Interviewer: The target is a DUF1905 domain-containing protein from Bacteroidota.

Target sequence: MTDILLIDAVLPVQKFEGKGGWTYVALPTVAQNPRNPFGWLQVKGSIDSYQLSRYKLMPMGNGHLFLPLKAELRKQIKKQVGDSVHVQLFLDESPFSIPFEFTECLALDSFAEKVFYNLNESQQETFIKWIFSAKNEDIRVERMAQTLKDLTNGLGKPSR

Starting minibinder sequence: DEFEEFAERVMRDNVRFALENYPDISYRELRREVRLMMRNYVFLARNGGEFGDFGDLSDEELEELEREVASLWRSFPDVREIAREVLQ

Structure prediction before any mutation:
């Protein structure tokens, strides 16, 4: 099976100049995805040496998408506004993965487990990202325990 | 301001996109997705291009984010009004 190529181009790094602002690459040849209500698109591939997976492109209006550049990504490729980057992106149809550590945690509480699997993917992802953004194992355990309580209380997102 | 103008334009475009491709989308689902988009753009604007990583924010930072989203939401036209305009 061959991945679906979306773009392979050298593109300028730009910055939205509004208050706050953000760094991005516009993707003029990549169309919004009609399979999603708001046309965002999940991709994998690379920007220079930085590898991407399950990375979401955002609508910028006019039917086109942009690639937001995280600070960590910018630091690794050592690029800033006005520089050019080589962008190679493929469609990424991989589903959101629930870490095994959390599936083991859910198995200990059948009610919370049932509630979690009835959440939509966006709600599930919100919990998972909150839990696993903690680098410290003890904090992750505390967040998992809190998630079980939140689920039992009928919440669709972390209370903290 | 420039961010608010951008946010409104993008959201109007995406309400149109959603209705053109999902004519049976419920108002509740449409409204929820619009609000999620607004949250993501506010997050980008505050965090210099980091998208979707709310776990690094303090409770105080999350409260500020939600206040800004609520303010933007109040200034944004009702999603049903946008939908009626698009469907004319």
């Amino acid at each position: 099976m061959t991945d679906i190529l979306l773009i392979d181009a050298v593109l300028p790094v730009q910055k939205f100049e509004g208050k706050g602002g953000w760094t991005y690459v516009a993707l003029p040849t990549v169309a919004q995805n009609p399979r999603n209500p708001f046309g965002w698109l999940q991709v994998k591939g690379s920007i220079d040496s930085y590898q991407l997976s399950r990375y979401k492109l955002m609508p910028m209006g006019n039917g086109h998408l942009f690639l937001p550049l995280k600070a960590e990504l910018r630091k690794q490729i050592k690029k800033q506004v006005g520089d050019s980057v080589h962008v190679q992106l493929f469609l990424d149809e991989s589903p959101f993965s629930i870490p095994f550590e959390f599936t083991e945690c859910l198995a200990l509480d059948s009610f919370a487990e049932k509630v979690f699997y009835n959440l939509n993917e966006s709600q599930q992802e919100t919990f998972i990202k909150w839990i696993f953004s903690a680098k410290n194992e003890d904090i992750r355990v505390e967040r998992m325990a809190q998630t079980l309580k939140d689920l039992t209380n009928g919440l669709g997102k972390p209370s903290r | 301001d420039e961010f608010e103008e951008f946010a409104e334009r993008v959201m109007r475009d995406n309400v149109r996109f959603a209705l053109e491709n999902y004519p049976d989308i419920s108002y509740r689902e449409l409204r929820r997705e619009v609000r999620l988009m607004m949250r993501n753009y506010v997050f980008l604007a505050r965090n210099g291009g980091e998208f979707g990583d709310f776990g690094d924010l303090s409770d105080e930072e999350l409260e500020e984010l939600e206040r800004e989203v609520a303010s933007l939401w109040r200034s944004f036209p009702d999603v049903r009004e946008i939908a009626r305009e698009v469907l004319q």

Designer: Every structure and binding effect here is a computational prediction, not a laboratory measurement.

Interviewer: With the binder mutations N47->H and D56->F, is the design predicted to hold onto the target as well as before?

Designer: Yes, and even better, so this becomes the incumbent. Position 47 has no lasting contact either way. Loop residue D56 only grazes target S133, whereas F56 rests against it. Elsewhere, binder E50 gains target Y55, while binder R9 and G48 lose hydrogen bonds. Neither mutation can take the credit alone.

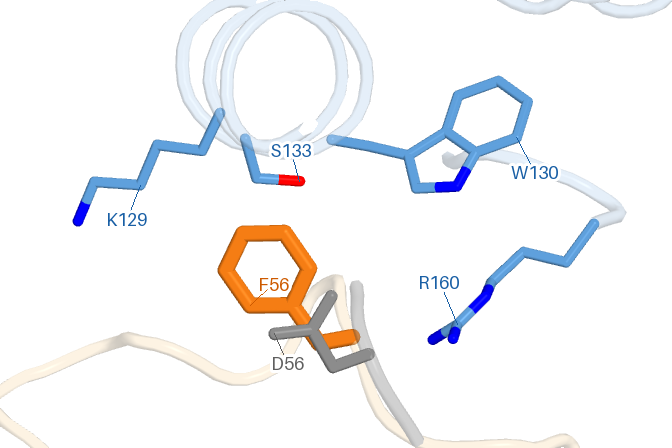
D56->F near target K129, W130, S133 and R160, with the old side chain gray, the new one orange and target residues blue. Dashes in these pictures mark polar contacts in a single prediction; the text follows the consensus of the predictions, so the two can differ.

Interviewer: Does F51->Y improve predicted binding?

Designer: No, it's roughly neutral, and the incumbent stays. The binder's loop phenylalanine lies against target K56 and M58, while the tyrosine only brushes target K129. New contacts from binder F3 and A45 to target G18 and K19 may compensate.

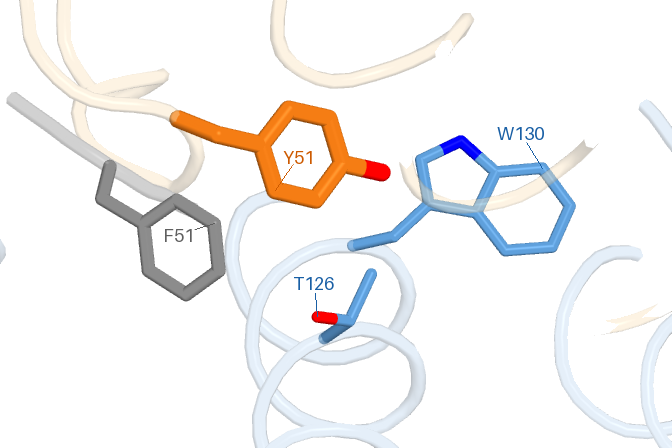
F51->Y with target T126 and W130.

Interviewer: Are F6->L and E33->R expected to be favourable together?

Designer: No, strongly unfavourable, with no reliable placement on the target. In the incumbent, F6 in helix 1 meets target F16 and W22, and E33 in helix 2 touches target F38. Leucine may fill that aromatic patch poorly, but the charge reversal at 33 could also be responsible.

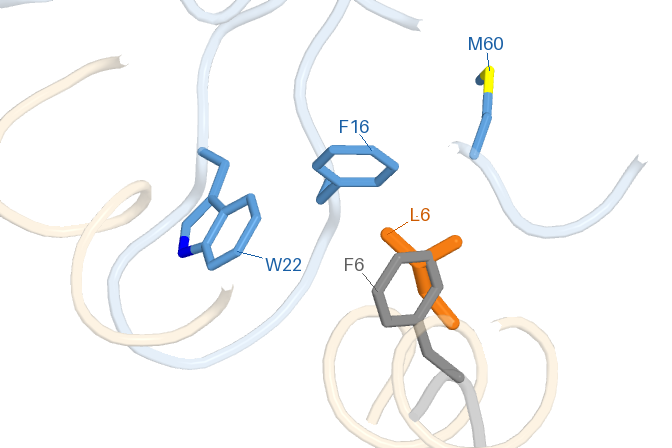
F6->L with target F16, W22 and M60.

Interviewer: Does the modelled grip hold with Y41->K and A45->T?

Designer: No, it holds far less well, and the binding position becomes uncertain. Binder Y41, in helix 2, packs against target M58 and F66 and hydrogen-bonds to the backbone of target P59. Binder A45 sits against target W22. Lysine puts charge on a greasy surface and threonine adds a branch, so either could hurt.

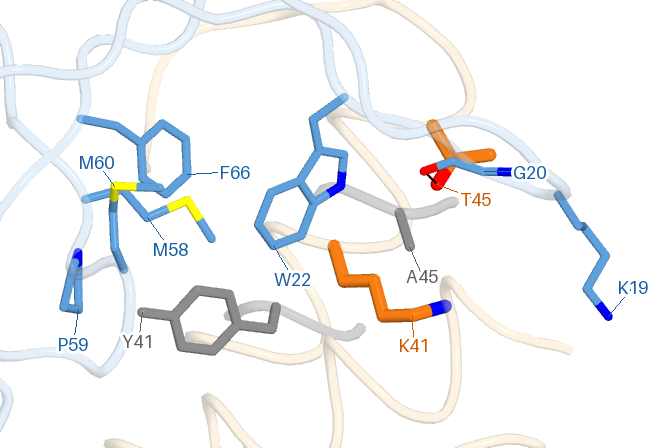
Y41->K and A45->T with target W22, M58, P59 and F66.

Interviewer: Do V10->L and S58->E improve binding in the model?

Designer: No, they make it worse. Valine and leucine at helix 1 position 10 both touch target M60. Binder S58, in a loop, has no stable partner, and the glutamate just grazes target R160. These contacts don't explain the loss.

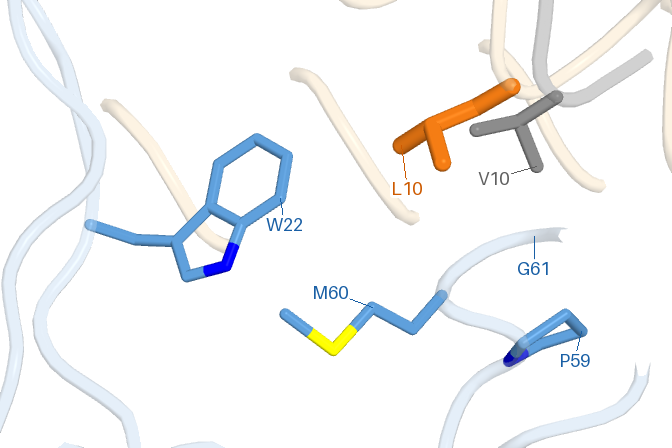
V10->L with target W22, P59, M60 and G61.

Interviewer: Is Y41->K with L44->I a favourable prediction?

Designer: No, very unfavourable, and no convincing complex forms. Binder L44 normally nestles among target W22, M58, F66 and P68, a turn along from binder Y41. Isoleucine keeps the greasiness but changes the shape. Since Y41->K appears in another failed pair, I suspect the lysine, without being able to clear the isoleucine.

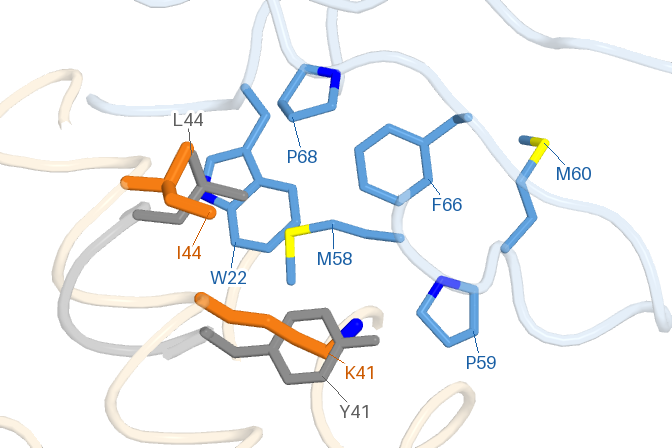
Y41->K and L44->I with target W22, M58, F66 and P68.

Interviewer: With V10->Y and N14->E, is the binder expected to hold on as well?

Designer: No, far less well, with no dependable docking. In the incumbent, V10 touches target M60 and N14 lies against target F38 and P59. A bulky tyrosine might crowd the first site, or glutamate's charge might be unwelcome at the second.

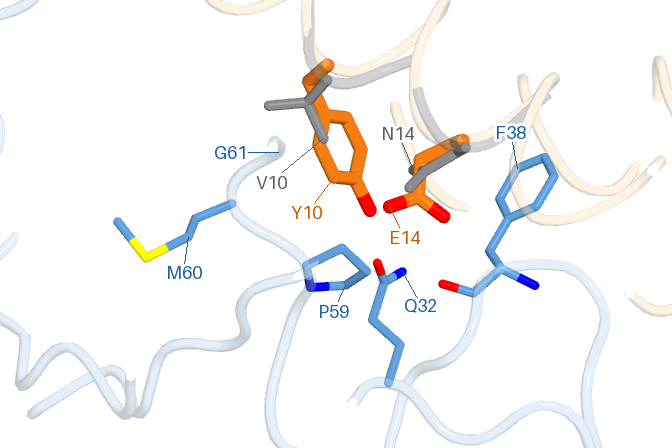
V10->Y and N14->E with target Q32, F38, P59 and M60.

Interviewer: Do F17->M and E33->N improve computed binding?

Designer: Yes, and both carry forward. Binder F17, in helix 1, spreads across the target loop from Q32 to G39, while methionine touches only Q32 and P34. Binder N33 keeps the glutamate's contact with target F38 without its charge. Binder R9 and N14 regain hydrogen bonds to the target's M60 backbone and Q32, though others are lost. Perhaps the slimmer side chain lets the helix settle, but the mutations aren't separated.

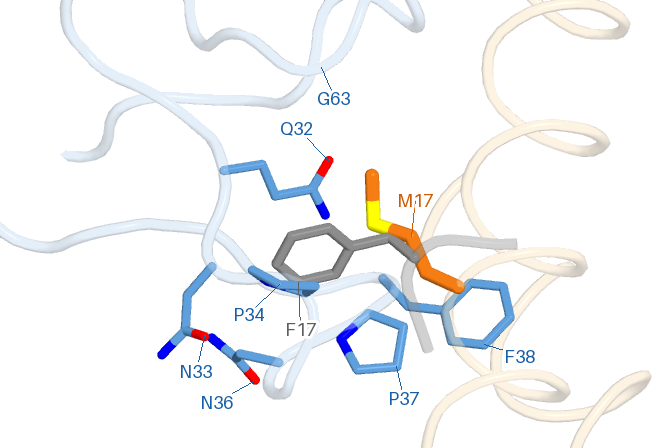
F17->M with the target loop around Q32, P34, P37 and F38.

Interviewer: Could you say whether L44->E is predicted to be favourable?

Designer: It's strongly unfavourable, and the binder shifts. Of the leucine's target partners, W22, M58, F66 and P68, glutamate keeps only M58. That hydrophobic patch probably offers little to repay stripping water from a carboxylate.

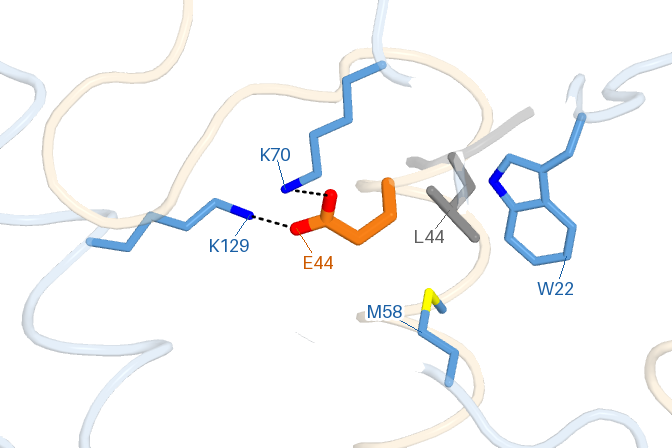
L44->E with target W22, M58, K70 and K129.

Interviewer: Does the L44->H variant keep the incumbent's predicted hold?

Designer: No, it holds on less well, though the drop is smaller than with glutamate. Histidine also retains only target M58. Even a largely uncharged polar ring seems a poor substitute for leucine's hydrocarbon here.

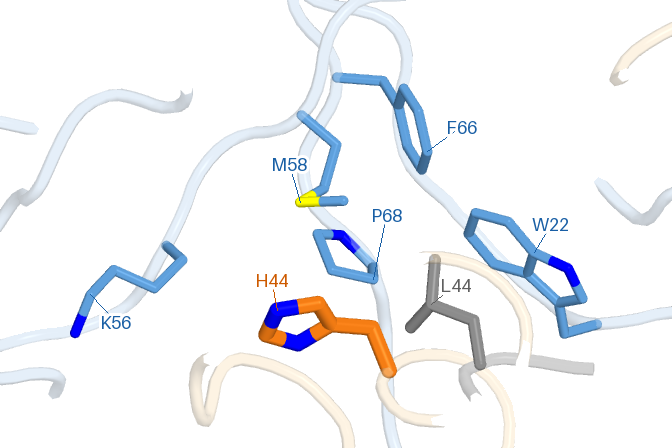
L44->H with target W22, M58, F66 and P68.

Interviewer: Do E2->M and D53->E improve modelled binding?

Designer: No, they make it much worse, and the binder moves. At the start of helix 1, position 2 trades target F16 for target E17. Binder loop residue 53 loses target K129, and binder F3 comes away from target F16, G18 and K19. Unseating that end of the helix may be the cost, though either mutation could cause it.

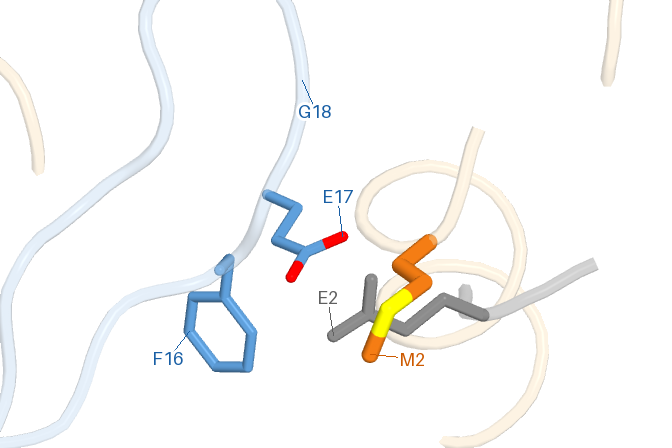
E2->M with target F16, E17 and G18.

Interviewer: Are E2->Q and Y41->E favourable in the prediction?

Designer: No, highly unfavourable, leaving no trustworthy pose. Binder E2 normally touches target F16, and glutamine is a modest change. Glutamate at 41 removes the ring that covers target M58 and F66, making it the likelier culprit.

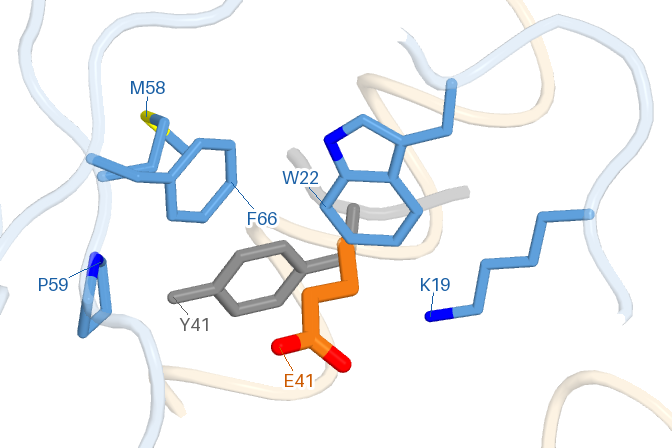
Y41->E with target W22, M58, P59 and F66.

Interviewer: With N21->M and L44->E, does the computed hold survive?

Designer: No, it's far weaker, with no settled binding position. Binder N21, late in helix 1, touches target P34 and R35 and hydrogen-bonds to the P34 backbone, which methionine's side chain cannot do. But L44->E is very damaging alone, so this round says little about position 21.

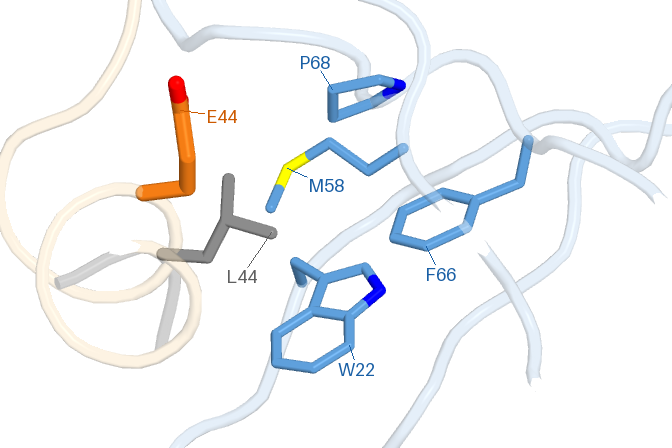
L44->E with target W22, M58, F66 and P68.

Interviewer: Does F56->R improve predicted binding?

Designer: Yes, and it becomes the incumbent. The phenylalanine rests on target S133, while arginine has no persistent target contact. Elsewhere, binder M37 and N40 gain target W40, M37 also reaches target P59, and binder F54 loses a backbone hydrogen bond to target R160. The benefit looks indirect, perhaps because a water-friendly loop residue lets helix 2 sit closer.

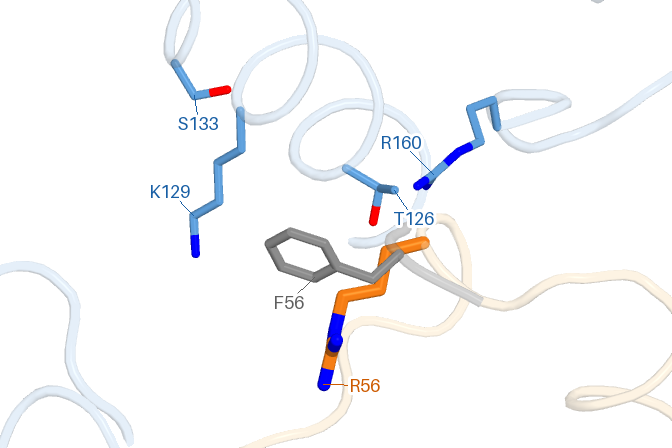
F56->R with target T126, K129, S133 and R160.

Interviewer: Is R9->Q with D53->E expected to be favourable?

Designer: No, strongly unfavourable, and the placement becomes unreliable. Binder R9, in helix 1, hydrogen-bonds to the target's M60 backbone and touches target G61, and glutamine may be too short for that. Binder D53 has no lasting contact in this incumbent, yet D53->E appears in another poor pair, so it remains a suspect.

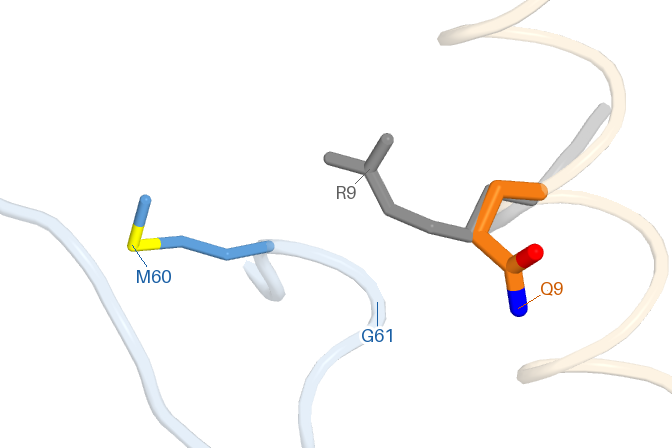
R9->Q with target M60 and G61.

Interviewer: Is the L62->A variant predicted to hold on as well?

Designer: No, less well. Binder L62, in helix 3, has no regular target partner, and alanine merely skims target W130 and R143. The binder shifts, and its M37 and N40 lose target W40. The leucine may support the binder's own fold.

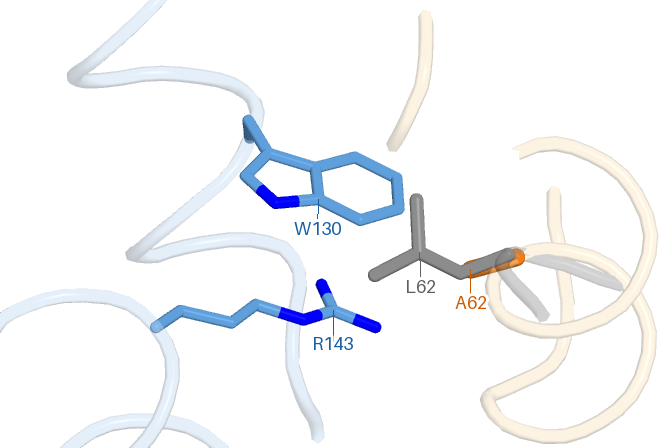
L62->A with target W130 and R143.

Interviewer: Does M11->L improve binding in the model?

Designer: No, it makes it worse. Binder M11, in helix 1, only brushes target F38, and leucine makes no stable contact. Binder M37 and Y41 also lose target W40, which suggests that changed packing within the binder affects helix 2.

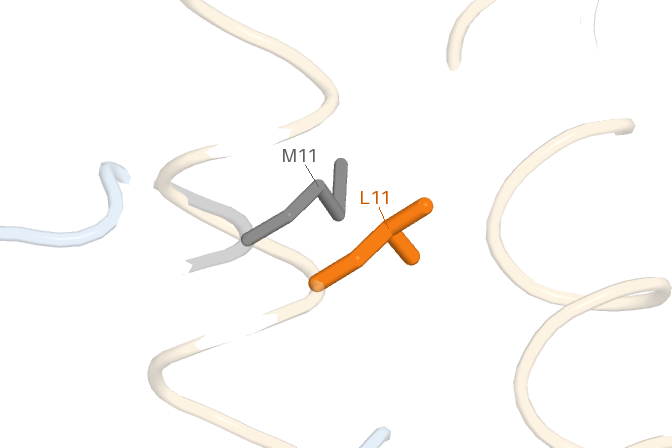
M11->L, with no target residue near enough to be drawn.

Interviewer: Is L44->N a favourable change in the prediction?

Designer: No, very unfavourable. Asparagine only grazes target M58 and P68, giving up W22 and F66. The binder shifts, and new salt bridges from its E50 and R56 to target K70 and E72 don't make up the loss. As with glutamate and histidine, a polar group seems ill suited to this patch.

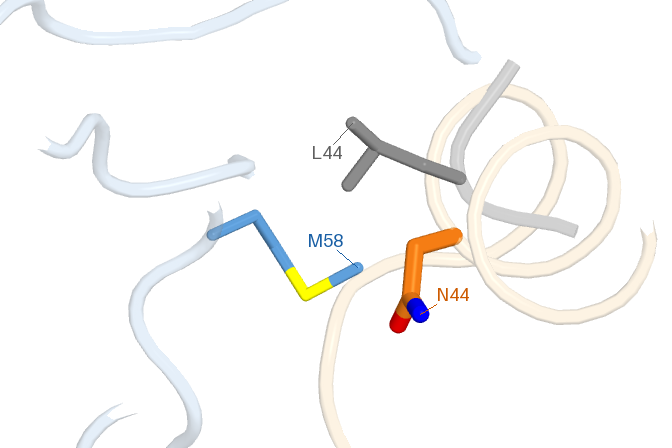
L44->N with target M58.

Interviewer: Which design comes out best overall?

Designer: The incumbent carrying F17->M, E33->N, N47->H and D56->R, the last by way of phenylalanine. It is predicted to bind far better than the start, with a confidently modelled interface.

Final sequence: DEFEEFAERVMRDNVRMALENYPDISYRELRRNVRLMMRNYVFLARHGGEFGDFGRLSDEELEELEREVASLWRSFPDVREIAREVLQ

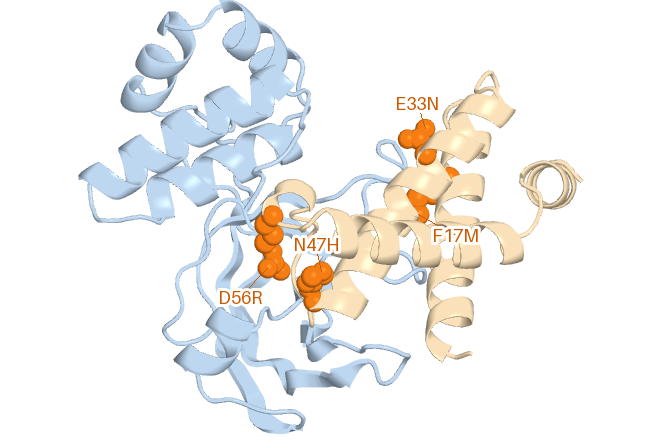
The final complex, with the target pale blue, the binder pale orange and side chains that differ from the start as orange spheres.

Interviewer: What does this target want from a binder?

Designer: The predictions favour hydrophobic side chains over the target's W22, M58, F66 and P68. Leucine at binder position 44 has the clearest support. Beside it, binder Y41 supplies both a ring and a hydrogen bond to the target's P59 backbone, though it only ever changes in pairs.

In helix 1, the favoured design keeps aromatic F3 and F6 against target F16 and W22, and compact V10 against target P59 and M60. Target F38 is surrounded by binder V15, A18, L30, V34 and M37, with M37 also reaching target W40. Binder R9, N14, N21 and Y22 add hydrogen bonds to the target's loop backbones. Flexible M17 and neutral N33 are favoured as a pair, and arginine beats phenylalanine at 56.

The predictions argue against polar or charged residues at binder position 44 and, less certainly, charge at 41. They also warn against assuming that residues with little or no target contact, such as binder M11 and L62, are free to change.